# A minibinder interface on the His-Xaa-Ser system protein HxsD

An arginine in a surface loop marks one end of the binding site on the target, HxsD from Pedobacter lusitanus. The rest of the site runs along a helix and a neighboring strand.

Target sequence: MNLEYNVKLIYSNLCNAMIRNVNNNFYSISFDILQNEDIQVKIILYSYNEDEKNLVEDLMAEFSALEEKNNVLAAILTTDFKELKLRYKIYESTNS

Starting binder, 71 residues: MRLSSVDLQIFRQLLSNFDADIVRNLLDILREAARDEGNKGEIIDLLYDVASQSPGDAAEEIEELIRELES

Computed backbone of the complex, before any changes:
Amino acid sequence: MNLEYNVKLIYSNLCNAMIRNVNNNFYSISFDILQNEDIQVKIILYSYNEDEKNLVEDLMAEFSALEEKNNVLAAILTTDFKELKLRYKIYESTNS
Amino acid sequence: MRLSSVDLQIFRQLLSNFDADIVRNLLDILREAARDEGNKGEIIDLLYDVASQSPGDAAEEIEELIRELES
Repeated sequence: MNLEYNVKLIYSNLCNAMIRNVNNNFYSISFDILQNEDIQVKIILYSYNEDEKNLVEDLMAEFSALEEKNNVLAAILTTDFKELKLRYKIYESTNS
Repeated sequence: MRLSSVDLQIFRQLLSNFDADIVRNLLDILREAARDEGNKGEIIDLLYDVASQSPGDAAEEIEELIRELES
């Protein structure tokens, strides 16, 4: 996948934030860059329990701290697997 | 700090899908994680698996990190 360099940097920061902050109940993580350059993250979960709530909070706090230039919006969270992923996919569970 | 199997799957997906520029940045993260000896063996195993499947310039970056970690 060939990506613009600024998108590659956002991928790298989000990957760093995901380390130790994702578990087996995460189905997918994706993001988009909005017209005003805010970053929107969407997380689709198999189930959303207290563990996942804490992981998402830590993930988003770490990502926001790494993103010096762009404002990071609160993540869109859903357990509906039919919802569309955002433009830039970073993670999708393949465990079966 | 141990990497979970999910963490390793994340790195596998990302290292497999991107060119050398992104791969290099991801390898920097893995280099830091490998300072924890509990992670090092699994990181090396991951890197061997991914390098065998990667295009030439990404594979070279991965192989260089393997040599560094095994030295």

In the starting model, the binder's N-terminus met that arginine, target R20. Binder helix 1 lay against target C15, M18, I19, V22, I90 and Y91, while helix 2 followed the target helix from K8 to N16. All structures and effects were computed, not measured, by comparing how predicted complexes were rated. Each design was compared with its parent, the best design up to that point, and substitutions always refer to the binder.

## Helix 1 and the edges of the site

Q9→W + D19→V was a poorer predicted binder and could not be placed reliably on the target. Q9 had only grazed target Y91, E92 and T94, whereas D19 had formed a salt bridge with target K8. Valine cannot supply that charge, though the bulky tryptophan may also have contributed.

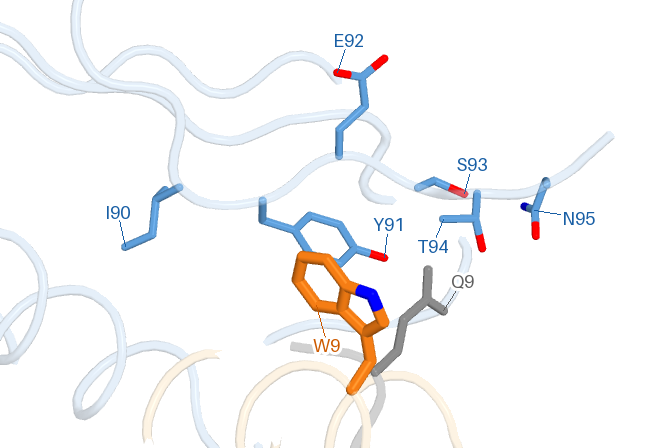
Q9→W near target Y91, E92 and T94, with the old side chain gray, the new one orange and target residues blue. Throughout, dashed lines are the polar contacts of just the one model drawn; the discussion ignores those that don't recur across predictions.

With V6→L + N25→Q, predicted affinity fell and the binding mode became uncertain. V6 had nestled against target V22, N23 and N24, and N25 had brushed target S12. Both substitutions lengthened a side chain, and their effects could not be separated.

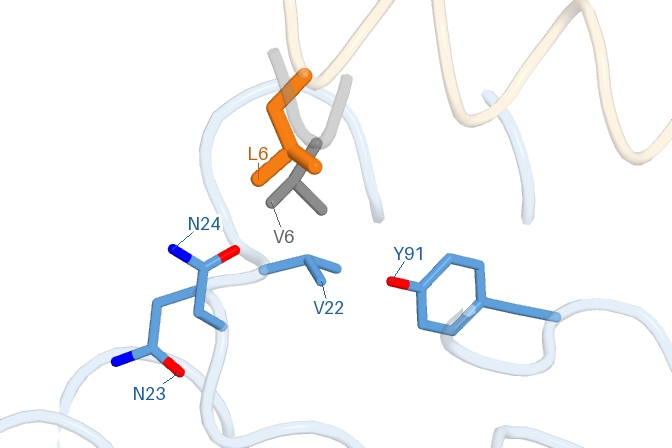
V6→L beside target V22, N23, N24 and Y91.

F11→G weakened the modelled interaction, again leaving no dependable placement. The phenyl ring had covered target I19. Glycine removes that hydrophobic surface and tends to destabilize helices, either of which could explain the result.

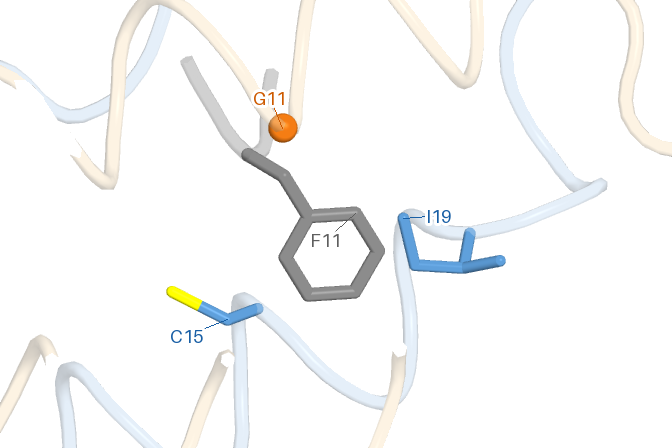
F11→G with target C15 and I19.

## The arginine loop and the strand

M1→S + A33→N was predicted to boost binding greatly and became the parent. S1 kept the backbone hydrogen bond that M1 had made to target R20 and added another through its hydroxyl. N33 also hydrogen-bonded to R20, where alanine had made no lasting contact. Both polar groups suit an arginine, but neither was tested alone.

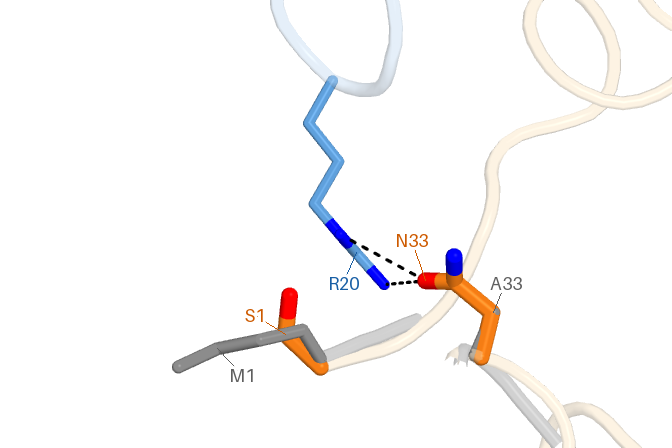
M1→S + A33→N around target R20.

Q9→E strengthened the modelled interaction and was carried forward. Glutamine had only skimmed target Y91 and T94, while glutamate settled against T94. No salt bridge appeared, so a closer fit at this edge is a tentative explanation.

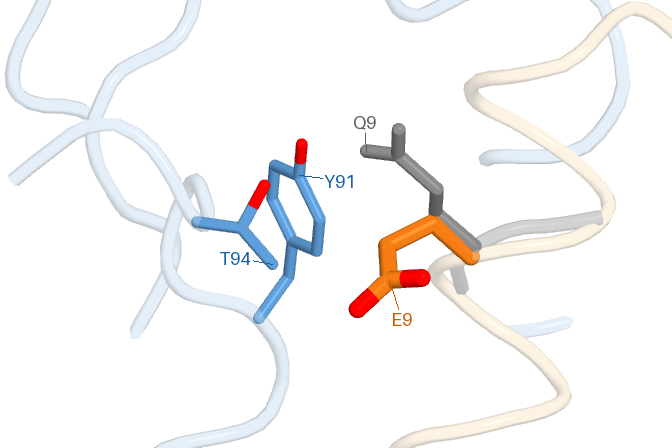
Q9→E next to target Y91 and T94.

## Contacts along the target helix

R2→K + L14→V left predicted affinity essentially unchanged, and the parent was kept. Valine still reached target C15 and I90, as leucine had. K2 lost the backbone hydrogen bond to target R20, and binder D21 and N25 lost contacts with target K8 and S12, respectively, at no evident net cost.

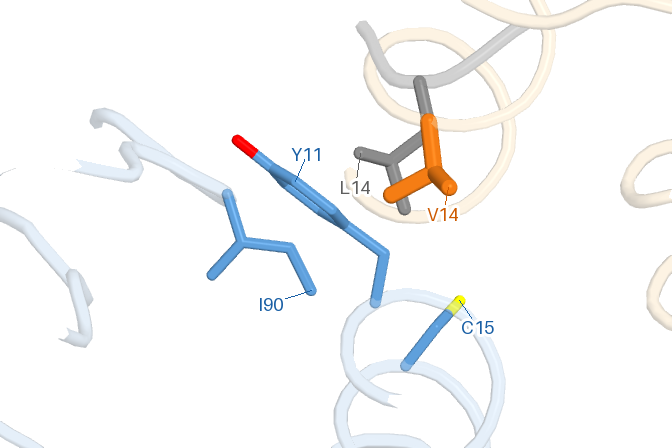
L14→V among target Y11, C15 and I90.

I29→V was disfavored by the calculation. Both side chains rested on target N16, so the contacts did not explain the loss, although valine offers less surface and is less suited to a helix.

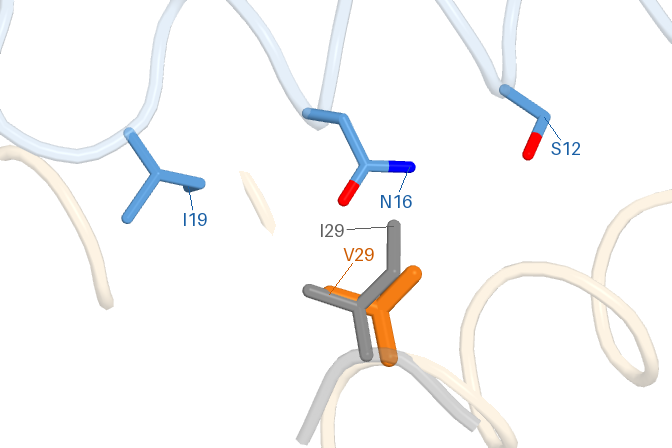
I29→V facing target S12, N16 and I19.

## The center of helix 1 and its surroundings

I10→M + Q13→H sharply diminished predicted binding. I10 had fitted among target M18, V22 and Y91, and methionine no longer reached V22. Q13 had lain against target Y91 and hydrogen-bonded to the backbone of target E92, whereas histidine merely grazed I90 and E92. Either loss could have mattered, and a new contact between binder I22 and target Y11 did not compensate.

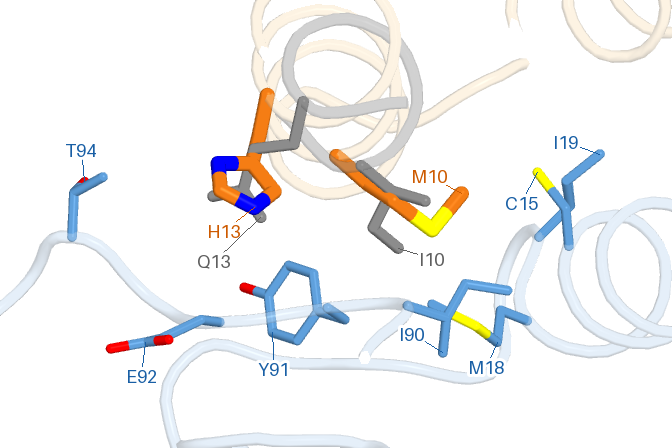
I10→M + Q13→H with target M18, I19, Y91 and E92.

D7→E + E9→Y was a much poorer predicted binder, with no trustworthy binding mode. D7 had touched target I19 and hydrogen-bonded to the backbone of target R20, an arrangement that an extra methylene could upset. Tyrosine also replaced the glutamate that had rested on target T94.

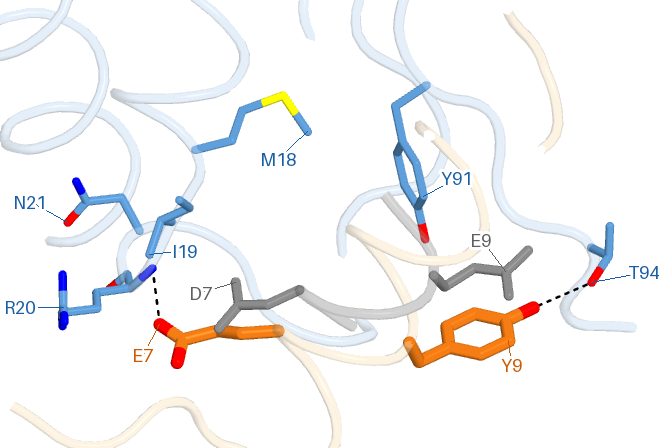
D7→E + E9→Y near target I19, R20, Y91 and T94.

For D7→E + I29→F, predicted affinity also fell steeply, and the complex was again uncertain. The shared D7→E cast suspicion on the longer acid at the target R20 backbone. It was never tested alone, however, and phenylalanine may have crowded target N16.

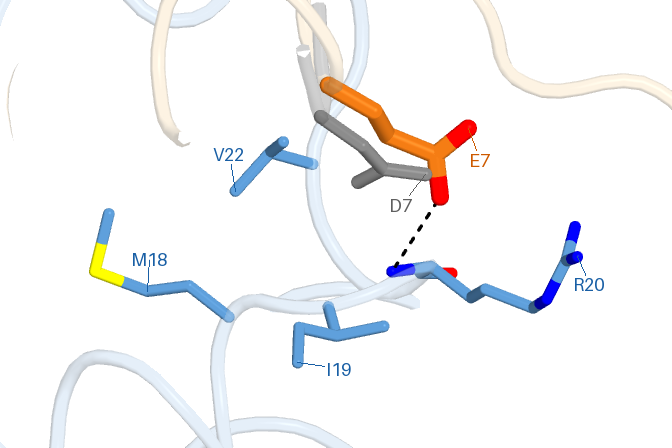
D7→E beside target M18, I19, R20 and V22.

I10→M + N25→H made the modelled interaction much weaker. Methionine touched target C15 but again missed V22, and binder Q13 lost contact with target Y91. Histidine reached target L9 and S12 but gave up the hydrogen bond from N25 to S12. The recurring loss of V22 implicated position 10 without isolating it.

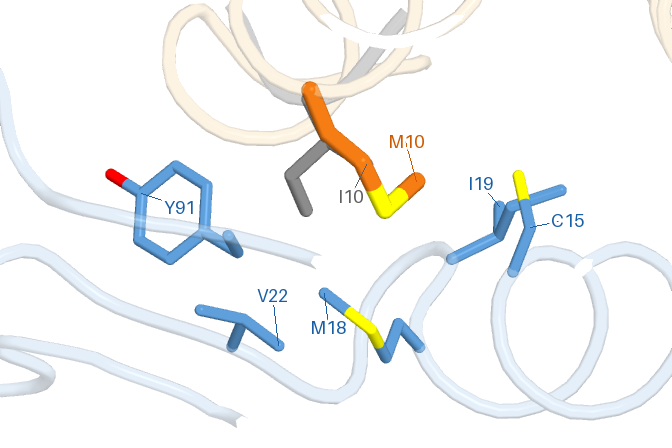
I10→M among target C15, M18, I19, V22 and Y91.

## Helix 2 and the N-terminus

The calculation favored R2→K + N25→L, which became the parent. Leucine traded the hydrogen bond to target S12 for nonpolar contact with target K8, L9 and S12. Binder D21 and I22 also gained contacts with target Y5 and Y11, respectively. K2 only brushed target R20 and had already appeared in a neutral design, so leucine was the likelier source of the gain.

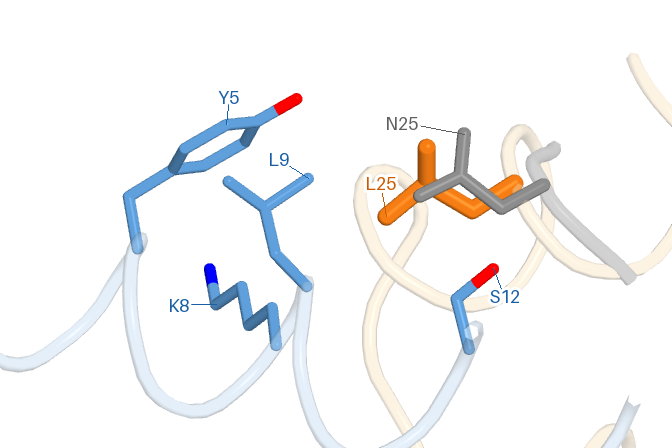
N25→L with target Y5, K8, L9 and S12.

S1→W + K2→W lowered predicted affinity. W1 leaned on target R20 but lacked the backbone hydrogen bond made by S1, and W2 remained as peripheral as lysine. Aromatic bulk apparently did not make up for the polar contact.

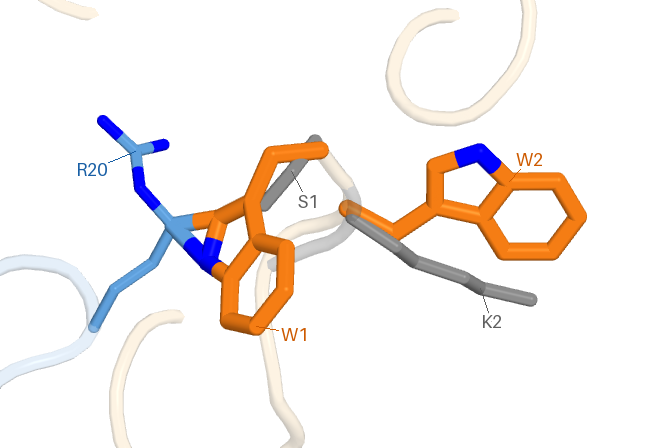
S1→W + K2→W at target R20.

D21→R was strongly disfavored by the calculation. Aspartate had contacted target Y5 and formed a salt bridge with target K8. Arginine kept only the Y5 contact, and binder L25 lost touch with target L9. A positive charge beside K8 was probably repulsive.

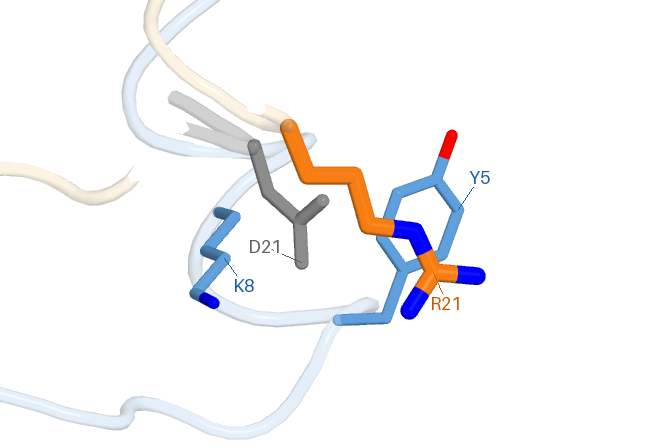
D21→R near target Y5 and K8.

## The binder's loops and adjoining helices

L3→V + F18→A made no appreciable difference to predicted binding and was not kept. Position 3 only skimmed target I19 and R20 with either side chain. Alanine lost the contact of F18 with target Y11, while binder I29 gained one with target S12. The ring thus seemed dispensable in this setting.

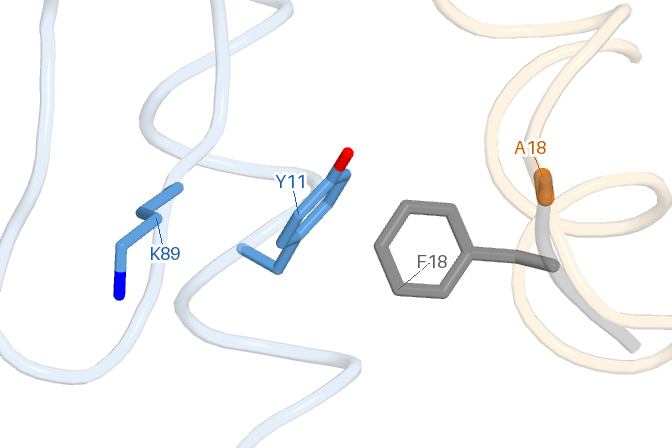
F18→A with target Y11 and K89.

With I10→F, the modelled interaction became far weaker. The ring touched target C15, M18 and Y91 but, like methionine, missed V22. Binder F11, Q13 and L14 lost contacts with target C15, Y91 and I90, respectively. This single substitution suggested that isoleucine's compact, branched shape let the rest of helix 1 seat properly.

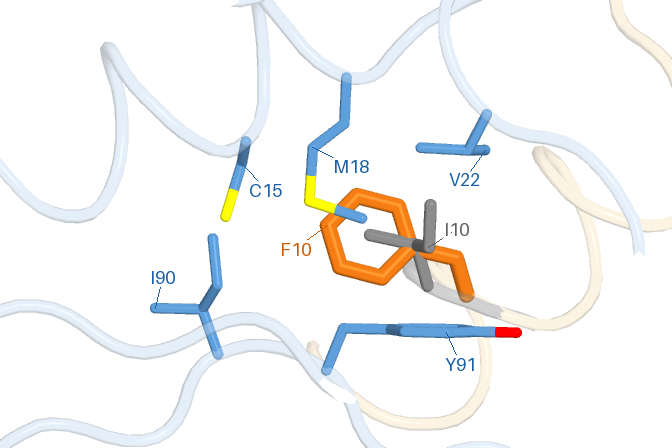
I10→F among target C15, M18, V22, I90 and Y91.

D21→K caused a large fall in predicted affinity. Lysine still touched target Y5 and K8, but the salt bridge was gone, as was the contact of binder I22 with target Y11. Together with the arginine result, this pointed to charge as the key property at position 21.

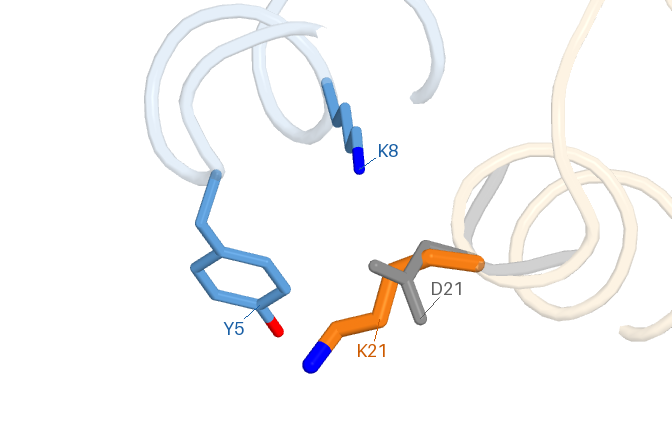
D21→K near target Y5 and K8.

N17→M + L26→T was a better predicted binder and was retained. N17 had made no lasting contact, whereas methionine lay against target Y11, which binder F18 no longer touched. Threonine gave up the contact of L26 with target C15. Binder E9, I10 and D19 gained contacts with target Y91, I19 and K8, respectively. Methionine suits an aromatic neighbor, but the gain could not be assigned to one substitution.

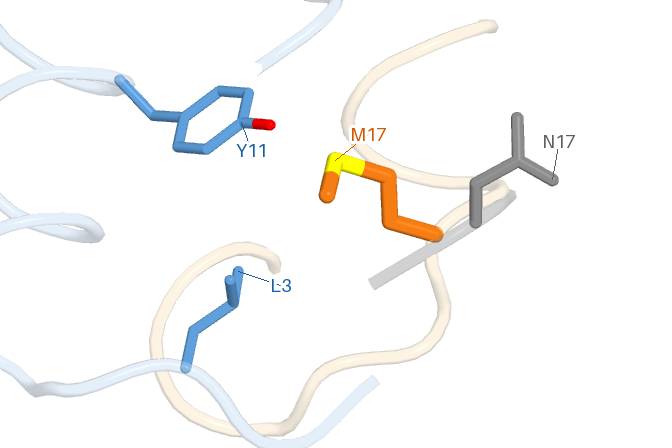
N17→M with target L3 and Y11.

## The complete interface

That last design was the best overall, with a confidently modelled interface and much stronger predicted binding than the start. It carried M1→S + R2→K + Q9→E + N17→M + N25→L + L26→T + A33→N.

Final binder: SKLSSVDLEIFRQLLSMFDADIVRLTLDILRENARDEGNKGEIIDLLYDVASQSPGDAAEEIEELIRELES

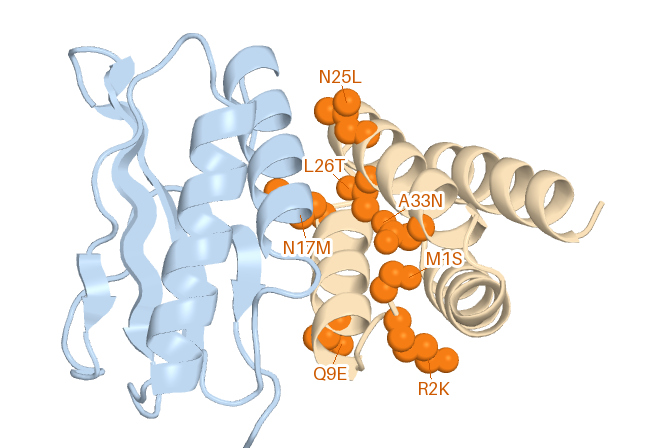
The final complex, with the target pale blue, the binder pale orange and side chains that differ from the start shown as orange spheres.

The predictions favor a closely fitted hydrophobic center on helix 1. Binder I10 should sit among target M18, I19, V22 and Y91, with F11 covering target C15 and I19 and an aliphatic residue at 14 reaching target I90. Evidence from paired substitutions supports keeping binder V6 at the target loop, and D7 and Q13 for hydrogen bonds to the backbones of target R20 and E92.

Around this center, the models favor small polar partners for target R20 (binder S1 and N33), glutamate at binder 9 beside target T94, and negative charge facing target K8, clearly at binder 21 and probably at 19. Along the target helix they favor isoleucine at binder 29 and, less certainly, leucine at 25 and methionine at 17.

The changes they most clearly disfavor are a positive charge at binder 21, phenylalanine at 10, and smaller side chains at 11 or 29. Methionine at 10, glutamate at 7 and tryptophans at the N-terminus appeared only in designs with weaker predicted binding and are also best avoided.